Minibinder mutations at the interface with RimP

The target was the ribosome maturation factor RimP from Erysipelothrix, with the sequence: MEKYLEKIKPTAEALGLDIIDAELISNELLELSIARKDFKPVDLEICAKAGEAFGEALDYEIGLDVGSAGAERVILEEDYDNVVDQYVLIKFKNPIQGADYVEGTVISVDENEVVVSYRQKTALKKIAIERLNIKMLRLAVKV

The starting binder was a 65-residue miniprotein: SNYLEEHYGRIRMTADGNYSEEELEKAQERLVKIYQKKRAKKGLPPERAEARYERDGDRVTLSIQ

Predicted complex (target, then binder):
């Protein structure tokens, strides 16, 4: 496993990708879950680029299954800075103005807070959520 | 079962989003080209190969058979 990851990590960096999970099946297939470092969706274009580039880096020694880690995956605190402009759902540890969560677009992140813009009826509103009050932050699909 | 035995050298991909049939056809062609590049690098002749896709909600998976 590690020998394959060492070979593909530079390629993933060059493509602006993180390898979220990796599994080697029967020493014949490397299954990779990927995400973009900018947290935009993993579309067909980037998935195909990754599959080709990882294959080249491994000299095609092994089968590859390259897939998105998910459009609604949980974002770890170390990555909060990277989801500016992304649509998210944030659950609170302690309610804010009677709400347990917010769903909207991240407009800023600093050392202490994440600020989300959300729509309430016809108004755009902002809410500041302390990092310490974030129970869970995940990507969300805007309907 | 034979699917698993033949997955060496295979490229499978799973992407987010919804795509038109035309976009998926182009992706199938691209995947076949990648597969043939793999074979050429190994010194193997081109092999008849087909890519198929499967939709599941807002995701699509493409693979070589």
């Amino acid at each position: 496993m590690e020998k394959y990851l060492e070979k593909i990590k530079p390629t993933a960096e060059a493509l602006g990708l993180d390898i979220i999970d990796a599994e080697l099946i029967s020493n014949e297939l490397l299954e990779l879950s990927i995400a973009r470092k900018d947290f935009k969706p993993v579309d067909l274009e980037i998935c195909a680029k990754a599959g080709e580039a990882f294959g080249e880096a491994l000299d095609y020694e092994i089968g590859l299954d390259v897939g998105s880690a998910g459009a609604e995956r949980v974002i770890l605190e170390e990555d909060y800075d990277n989801v500016v402009d992304q649509y998210v759902l944030i659950k609170f540890k302690n309610p804010i103005q009677g709400a347990d969560y917010v769903e909207g677009t991240v407009i800023s992140v600093d050392e202490n807070e994440v600020v989300v813009s959300y729509r309430q009826k016809t108004a755009l509103k902002k809410i500041a959520i302390e990092r310490l009050n974030i129970k869970m932050l995940r990507l969300a699909v805007k309907v | 079962s034979n699917y698993l035995e033949e997955h060496y050298g295979r490229i499978r991909m799973t992407a987010d989003g919804n795509y038109s049939e035309e976009e998926l056809e182009k992706a199938q062609e691209r995947l076949v080209k990648i597969y043939q590049k793999k074979r050429a690098k190994k010194g193997l002749p081109p092999e008849r190969a087909e890519a198929r896709y499967e939709r599941d909600g807002d995701r699509v998976t493409l693979s070589i058979q």

The site on the target comprised an exposed strand edge from Gly63 to Ser68, a helix from Leu44 to Glu56, and the surrounding loops. The binder's first strand paired with that edge through backbone hydrogen bonds, while its second helix lay along the target helix and reached target Asp59 and Tyr60. All structures and binding outcomes described here came from a model, and none was measured. Each design was made from the best design so far and compared with it.

The first design, p.His7Asn, was predicted to be neutral. In the binder's first helix, His7 had touched and hydrogen-bonded to target Glu28. Asn7 still touched it, but traded that bond for a backbone one with target Gly63. The starting design was retained.

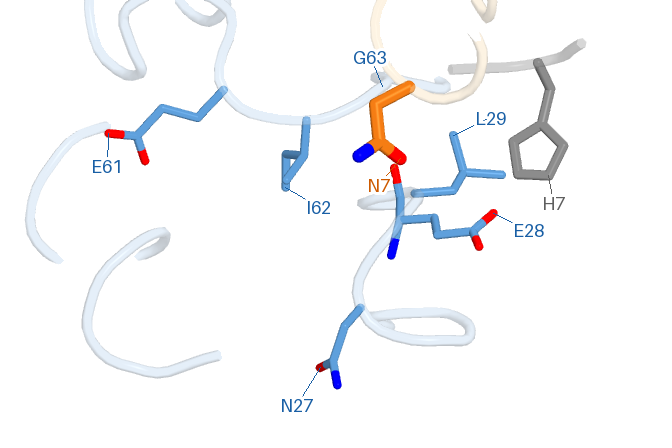
The p.His7Asn mutation near target Glu28 and Gly63, with the old binder laid onto the new pose, the old side chain gray, the new one orange and target residues blue. The close-ups each come from a single predicted structure, whose polar contacts are dashed; the text goes by what most predictions agree on, which may be fewer bonds.

The mutation p.Arg30Phe ranked worse and was dropped. From the binder's second helix, Arg30 had formed a salt bridge with target Glu45 and rested against target Ala48. The ring touched target Ala48 and Glu52 but offered no charge to this acidic surface. Binder Lys41 also lost its salt bridge to target Glu56.

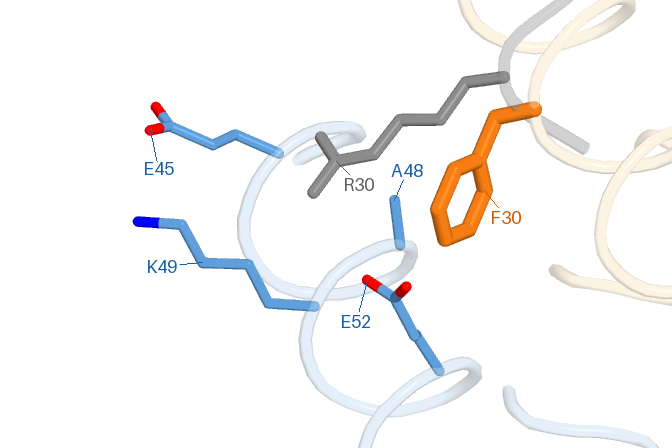
The p.Arg30Phe mutation beside target Glu45, Ala48 and Glu52.

At the same position, p.Arg30Val was predicted to destabilize the complex and was not kept. The short side chain only grazed target Ala48, and the same salt bridges disappeared. With both a large and a small hydrophobic residue ranking below arginine, charge seemed to matter more than bulk here.

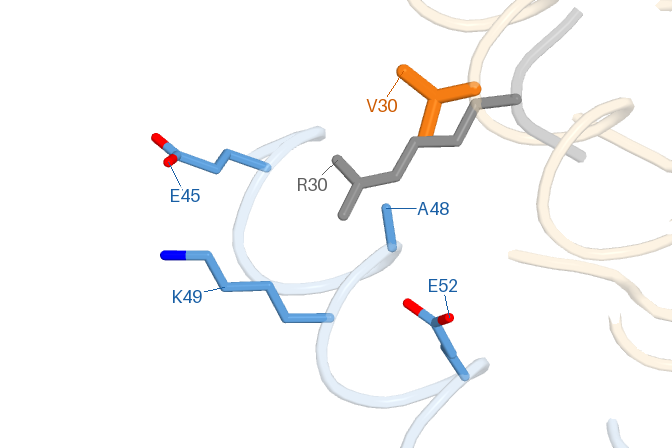
The p.Arg30Val mutation beside target Glu45, Ala48 and Glu52.

A design combining p.His7Asn, p.Thr14Ser and p.Lys41Ala ranked about level with the start, which stayed in place. Binder Asn7 now had no stable contact, while Ser14 preserved the backbone bonds to target Val66 and Ser68. Ala41, in the second helix, still touched target Tyr60 but gave up the lysine's salt bridges to target Glu56 and Asp59, suggesting that these were dispensable.

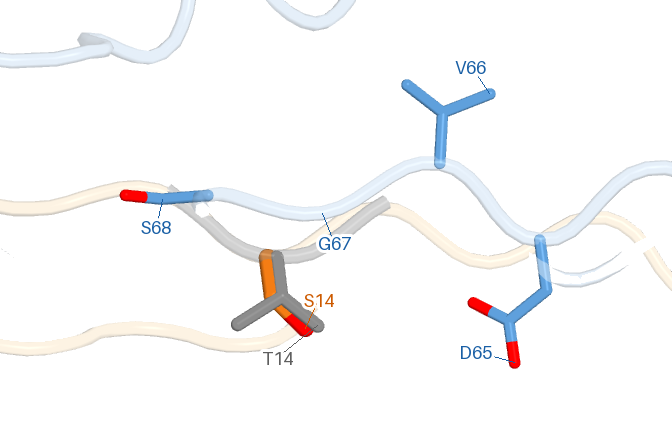
The p.Thr14Ser mutation along target Asp65 to Ser68.

Together, p.Tyr19Phe, p.Glu23Asp and p.Lys41Met were predicted to bind worse and were discarded. Binder Tyr19, in the loop after the first strand, had covered target Leu44 and hydrogen-bonded to its backbone. Phe19 kept the contact but lacked the hydroxyl for that bond. Binder position 23 remained marginal, and Met41 lay against target Asp59 and Tyr60 without salt bridges. The missing hydroxyl was a plausible cause, though it was not tested alone.

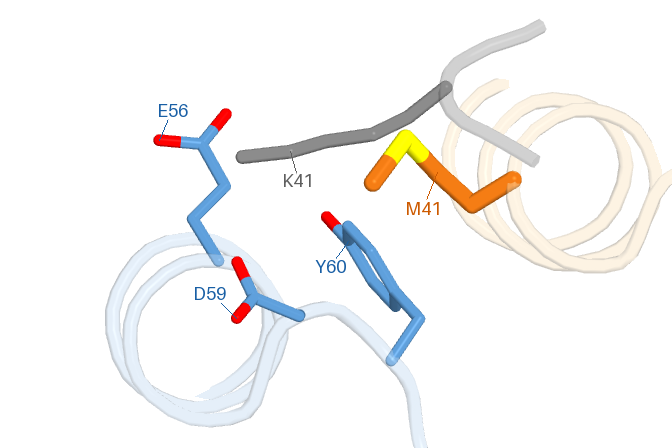
The p.Lys41Met mutation near target Glu56, Asp59 and Tyr60.

With p.Tyr19Arg, the design ranked far worse and was set aside. The model found no reliable placement for the binder, so no new contacts could be read. A flexible, charged side chain was probably a poor substitute for a ring shielding target Leu44.

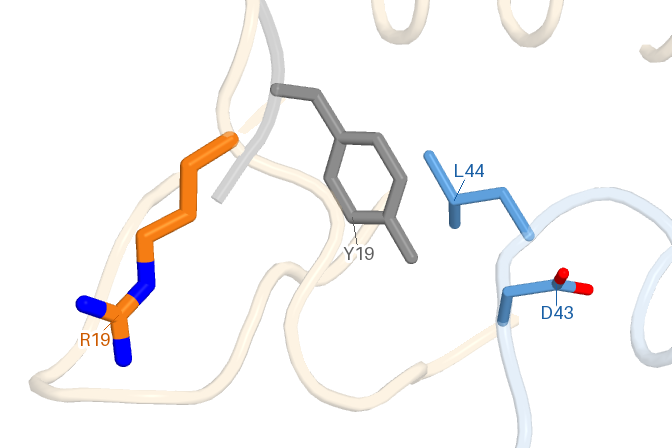
The p.Tyr19Arg mutation near target Asp43 and Leu44.

The combination of p.Leu4Asp, p.Met13Leu and p.Ala15Phe was predicted to stabilize the complex and became the best design so far. On the binder's first strand, Phe15 kept the alanine's contacts with target Asp43 and Leu44 and extended to Cys47. Leu13 met target Cys47 and Ala48 as methionine had, Asp4 made no lasting contact, and binder Lys42 gained a salt bridge to target Asp59. Fuller coverage of the nonpolar patch by the ring was a likely explanation, but the mutations were not separated.

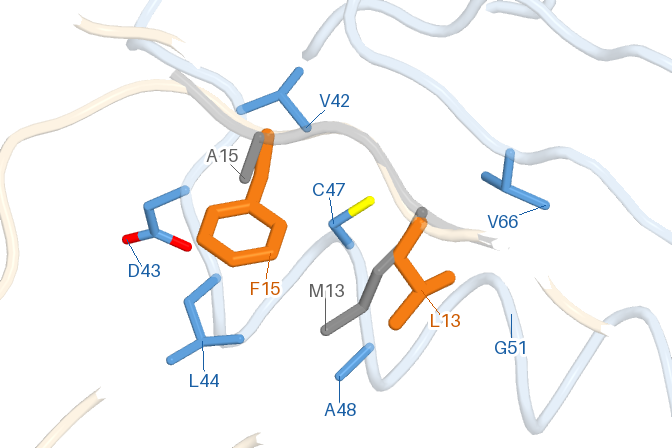
The p.Ala15Phe and p.Met13Leu mutations beside target Leu44, Cys47 and Ala48.

The next design carried p.Tyr8Phe, p.Leu13Met and p.Phe15Leu, and it ranked far worse. It gave no trustworthy pose and was not kept. Binder Tyr8 had only brushed target Tyr60, whereas Leu13 and Phe15 had covered the patch around target Cys47, making the strand mutations the likelier cause.

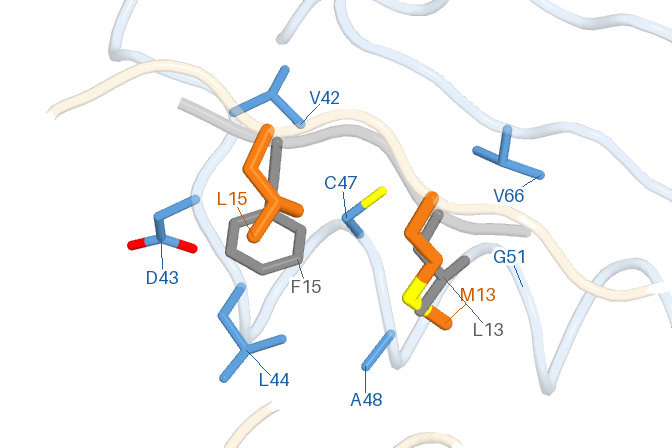
The p.Phe15Leu and p.Leu13Met mutations near target Leu44, Cys47 and Ala48.

Introducing p.Phe15Met, p.Asp16Gln and p.Lys38Gln was predicted to be strongly deleterious, and the design was dropped. Binder Met15 still covered the patch, and Gln38 still touched target Tyr60. However, Asp16, at the end of the binder's first strand, had bonded to target Ser68 and the backbone of Val42, and Gln16 held neither. Nearby, binder Tyr19 and Arg59 lost their hydrogen bonds to the target backbone, suggesting that this end of the interface had loosened.

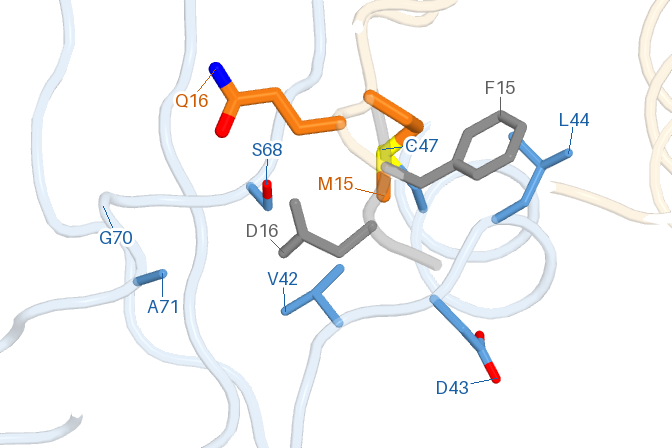
The p.Phe15Met and p.Asp16Gln mutations near target Val42, Cys47 and Ser68.

The pair p.Lys42Val and p.Arg59Lys left the ranking essentially unchanged and was not adopted. At the end of the binder's second helix, Val42 lost the lysine's hydrogen bond and salt bridge to target Asp59. On its third strand, Lys59 reproduced the arginine's bond to the backbone of target Ser68. Binder Asp16 gained contact with target Pro41 and Val42, which may have offset the loss.

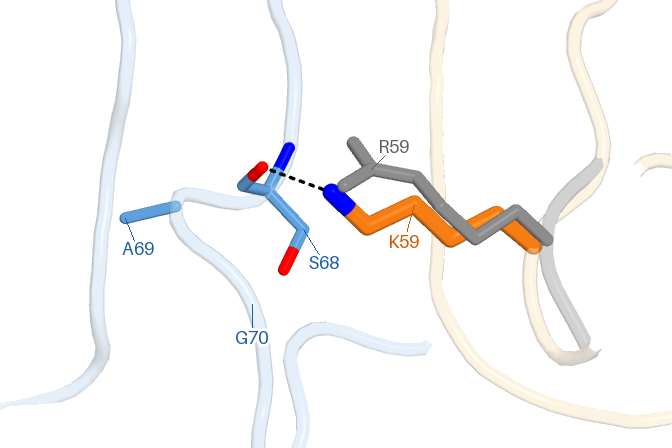
The p.Arg59Lys mutation beside target Ser68, Ala69 and Gly70.

On its own, p.Tyr8Phe was predicted to bind better and was carried forward. Both rings, in the binder's first helix, made only glancing contact with target Tyr60, so the contacts did not explain the gain. The result did further implicate positions 13 and 15 in the earlier design that included this mutation.

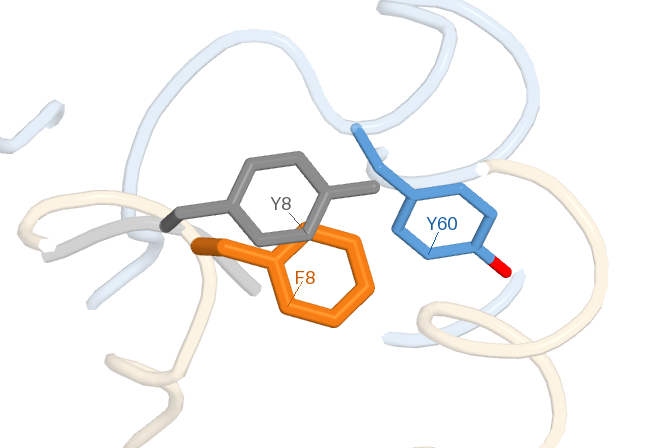
The p.Tyr8Phe mutation near target Tyr60.

A design with p.Asp16Ile and p.Lys41Gln ranked far worse and was discarded. Binder Ile16 kept the backbone bond to target Val42 and touched Pro41 and Ser68, but could not hydrogen-bond to the serine through its side chain. Gln41 lost steady contact with the target. Since removing the lysine's charge had been tolerated before, position 16 was the stronger suspect.

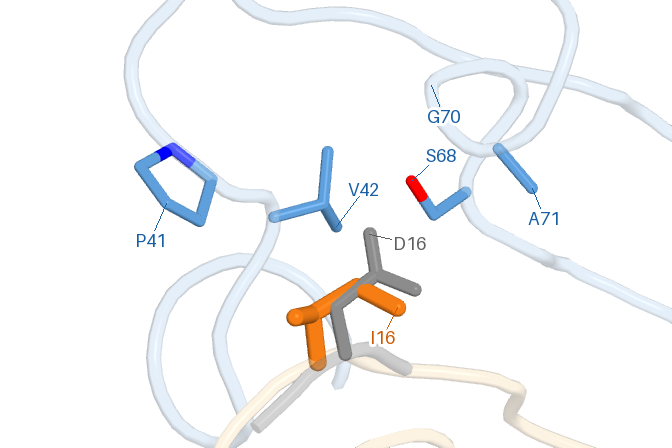
The p.Asp16Ile mutation near target Pro41, Val42 and Ser68.

The mutations p.Arg12Gln, p.Leu13Ile and p.Phe15Ile were predicted to destabilize the complex severely and were not kept. No dependable pose emerged. They removed the charge with which binder Arg12 had paired with target Asp65 and placed beta-branched side chains over the nonpolar patch, and either change could have been responsible.

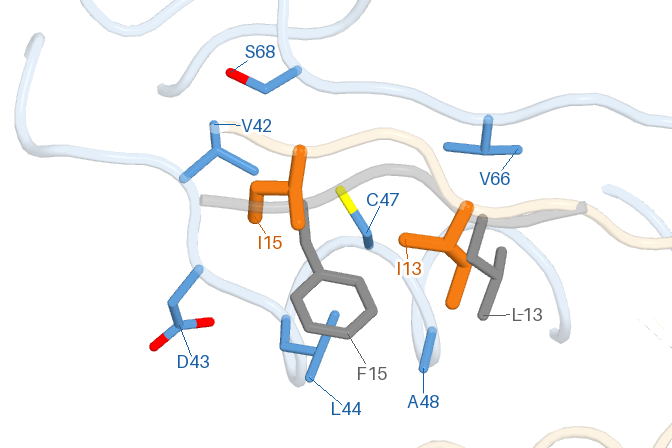
The p.Phe15Ile and p.Leu13Ile mutations near target Leu44, Cys47 and Val66.

Combining p.His7Asn with p.Thr14Ser was predicted to be neutral, leaving the best design so far in place. This time binder Asn7 kept the hydrogen bond to target Glu28. Ser14 again paired with target Val66 and Ser68 through its backbone, for which the threonine's methyl group seemed unnecessary.

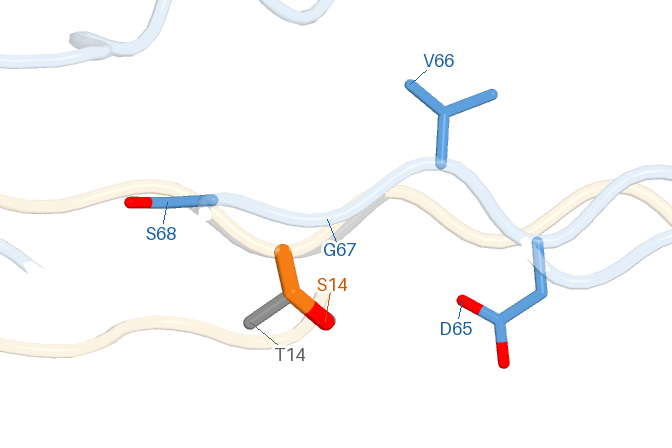
The p.Thr14Ser mutation opposite target Val66 and Ser68.

The design with p.Ile34Tyr and p.Lys41Phe ranked better and became the best design so far. In the binder's second helix, Ile34 had touched only target Glu52, while Tyr34 also reached Gly55 and Tyr60. Glycine leaves room on a helix surface that a flat ring can fill. Phe41 rested against target Asp59 and Tyr60. Binder Lys37, Lys42 and position 41 all lost salt bridges, while Arg30 gained one to target Glu52. Aromatic contact apparently outweighed the lost charge pairs, although neither ring could be credited alone.

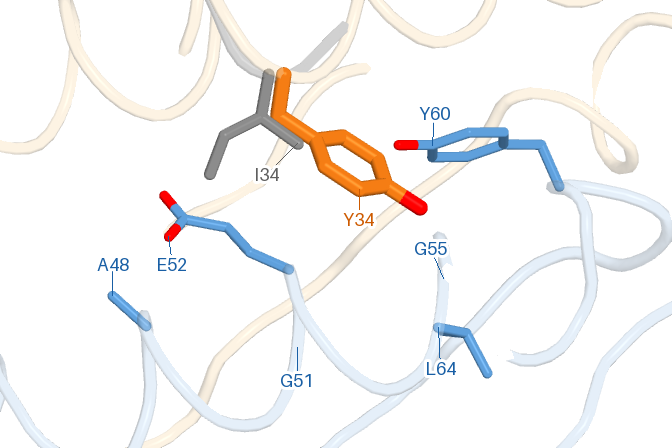
The p.Ile34Tyr mutation beside target Glu52, Gly55 and Tyr60.

The mutation p.Asp16Glu ranked about the same and was not adopted. Binder Glu16 preserved the bonds to target Val42 and Ser68 and added one to the backbone of target Ala71. Set beside the glutamine and isoleucine designs, this suggested that a carboxylate mattered more than exact length.

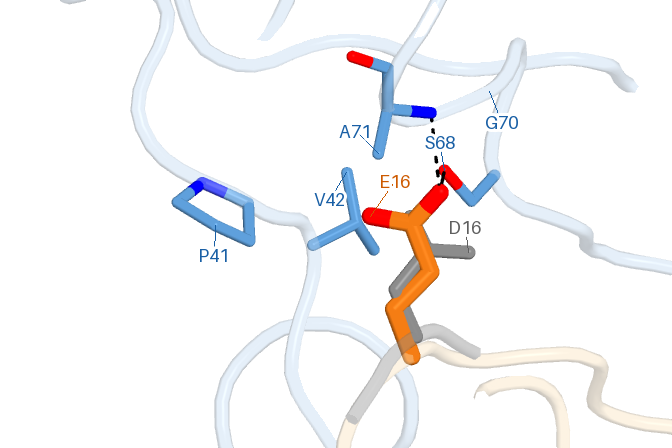
The p.Asp16Glu mutation near target Val42, Ser68 and Ala71.

Near the binder's N-terminus, p.Asp4His was predicted to have no appreciable effect, so aspartate stayed. Both residues scarcely reached target Glu28, consistent with a position at the fringe of the interface.

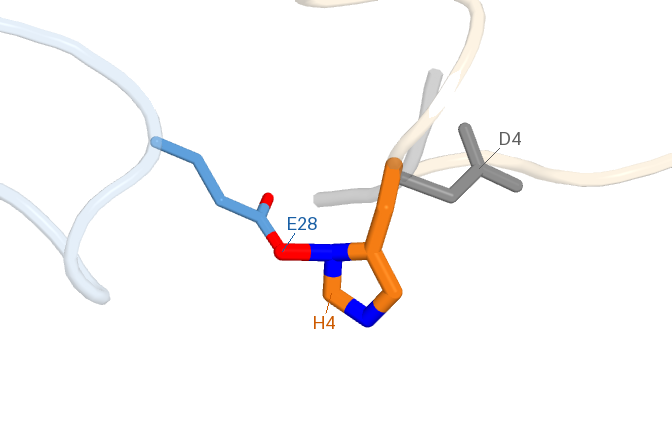
The p.Asp4His mutation near target Glu28.

A design bearing p.Phe15Leu, p.Arg30Tyr and p.Phe41Thr was predicted to bind far worse and was dropped. Binder Leu15 touched the same residues as the ring had, but Asp16 and Tyr19 lost their hydrogen bonds to the target. Tyr30 replaced the salt bridges to target Glu45 and Glu52 with a hydrogen bond to Glu52, and Thr41 kept only target Tyr60. Renewed polar contacts from binder Lys37 and Lys42 did not compensate, and no single mutation could be blamed.

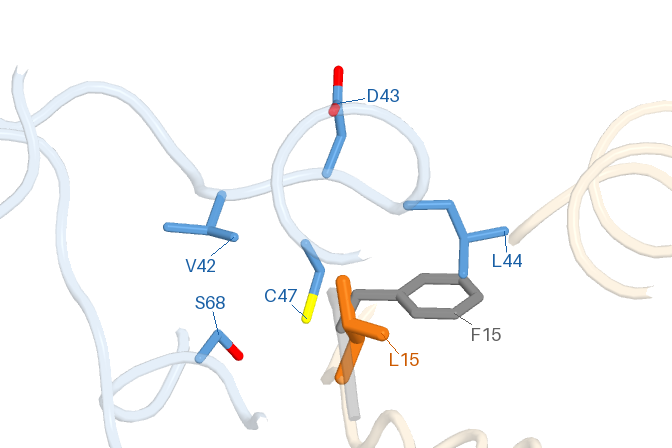
The p.Phe15Leu mutation near target Asp43, Leu44 and Cys47.

Made alone, p.Phe15Gln was predicted to be strongly deleterious and was not kept. The model could not place the binder with confidence. Even alanine had supported a pose here, so the problem was probably a polar amide facing target Leu44 and Cys47, beyond the loss of the ring.

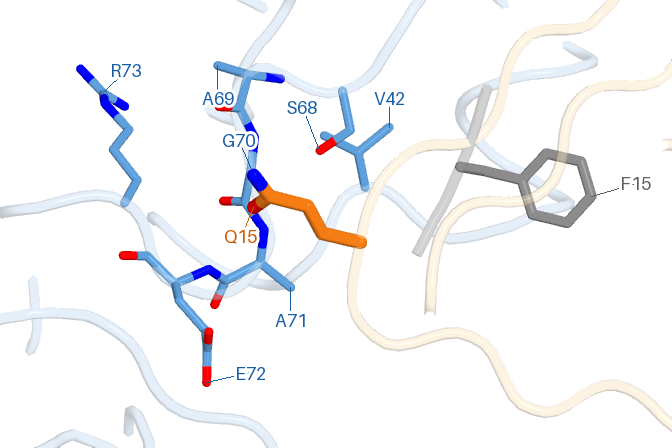
The p.Phe15Gln mutation, with the variant laid onto the earlier design's pose and target Val42 and Ser68 to Arg73 drawn.

The best design overall carried p.Leu4Asp, p.Tyr8Phe, p.Met13Leu, p.Ala15Phe, p.Ile34Tyr and p.Lys41Phe. It ranked far better than the start and had a confidently predicted interface, in which binder Phe8 lay against target Glu61.

Its sequence was: SNYDEEHFGRIRLTFDGNYSEEELEKAQERLVKYYQKKRAFKGLPPERAEARYERDGDRVTLSIQ

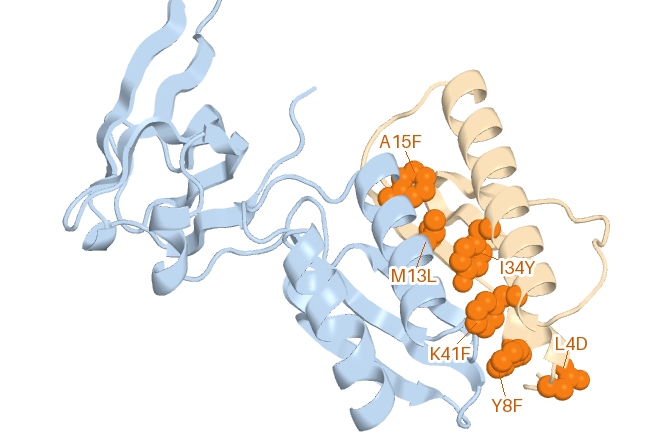
The whole final complex, with the target pale blue, the binder pale orange and the side chains that differ from the start shown as orange spheres.

Overall, the predictions favored a binder strand paired with target Leu64, Val66 and Ser68, with binder Arg12 beside target Asp65 and with Leu13 and Phe15 covering target Leu44, Cys47 and Ala48. Around that core, they favored an acidic residue at binder position 16 to bond with target Ser68, tyrosine at 19 over target Leu44, and arginine at 30 facing target Glu45 and Glu52. Aromatic residues at binder positions 34 and 41, both reaching target Tyr60, were favored as a pair, and phenylalanine was preferred at 8 for reasons that remained unclear. Binder positions 4, 7, 14, 42 and 59 tolerated the substitutions tried. The predictions argued against glutamine at 15, arginine at 19 and hydrophobic replacements at 30. Less certainly, because these changes came with others, they also disfavored exchanging Phe15 for an aliphatic residue or removing the carboxylate at 16.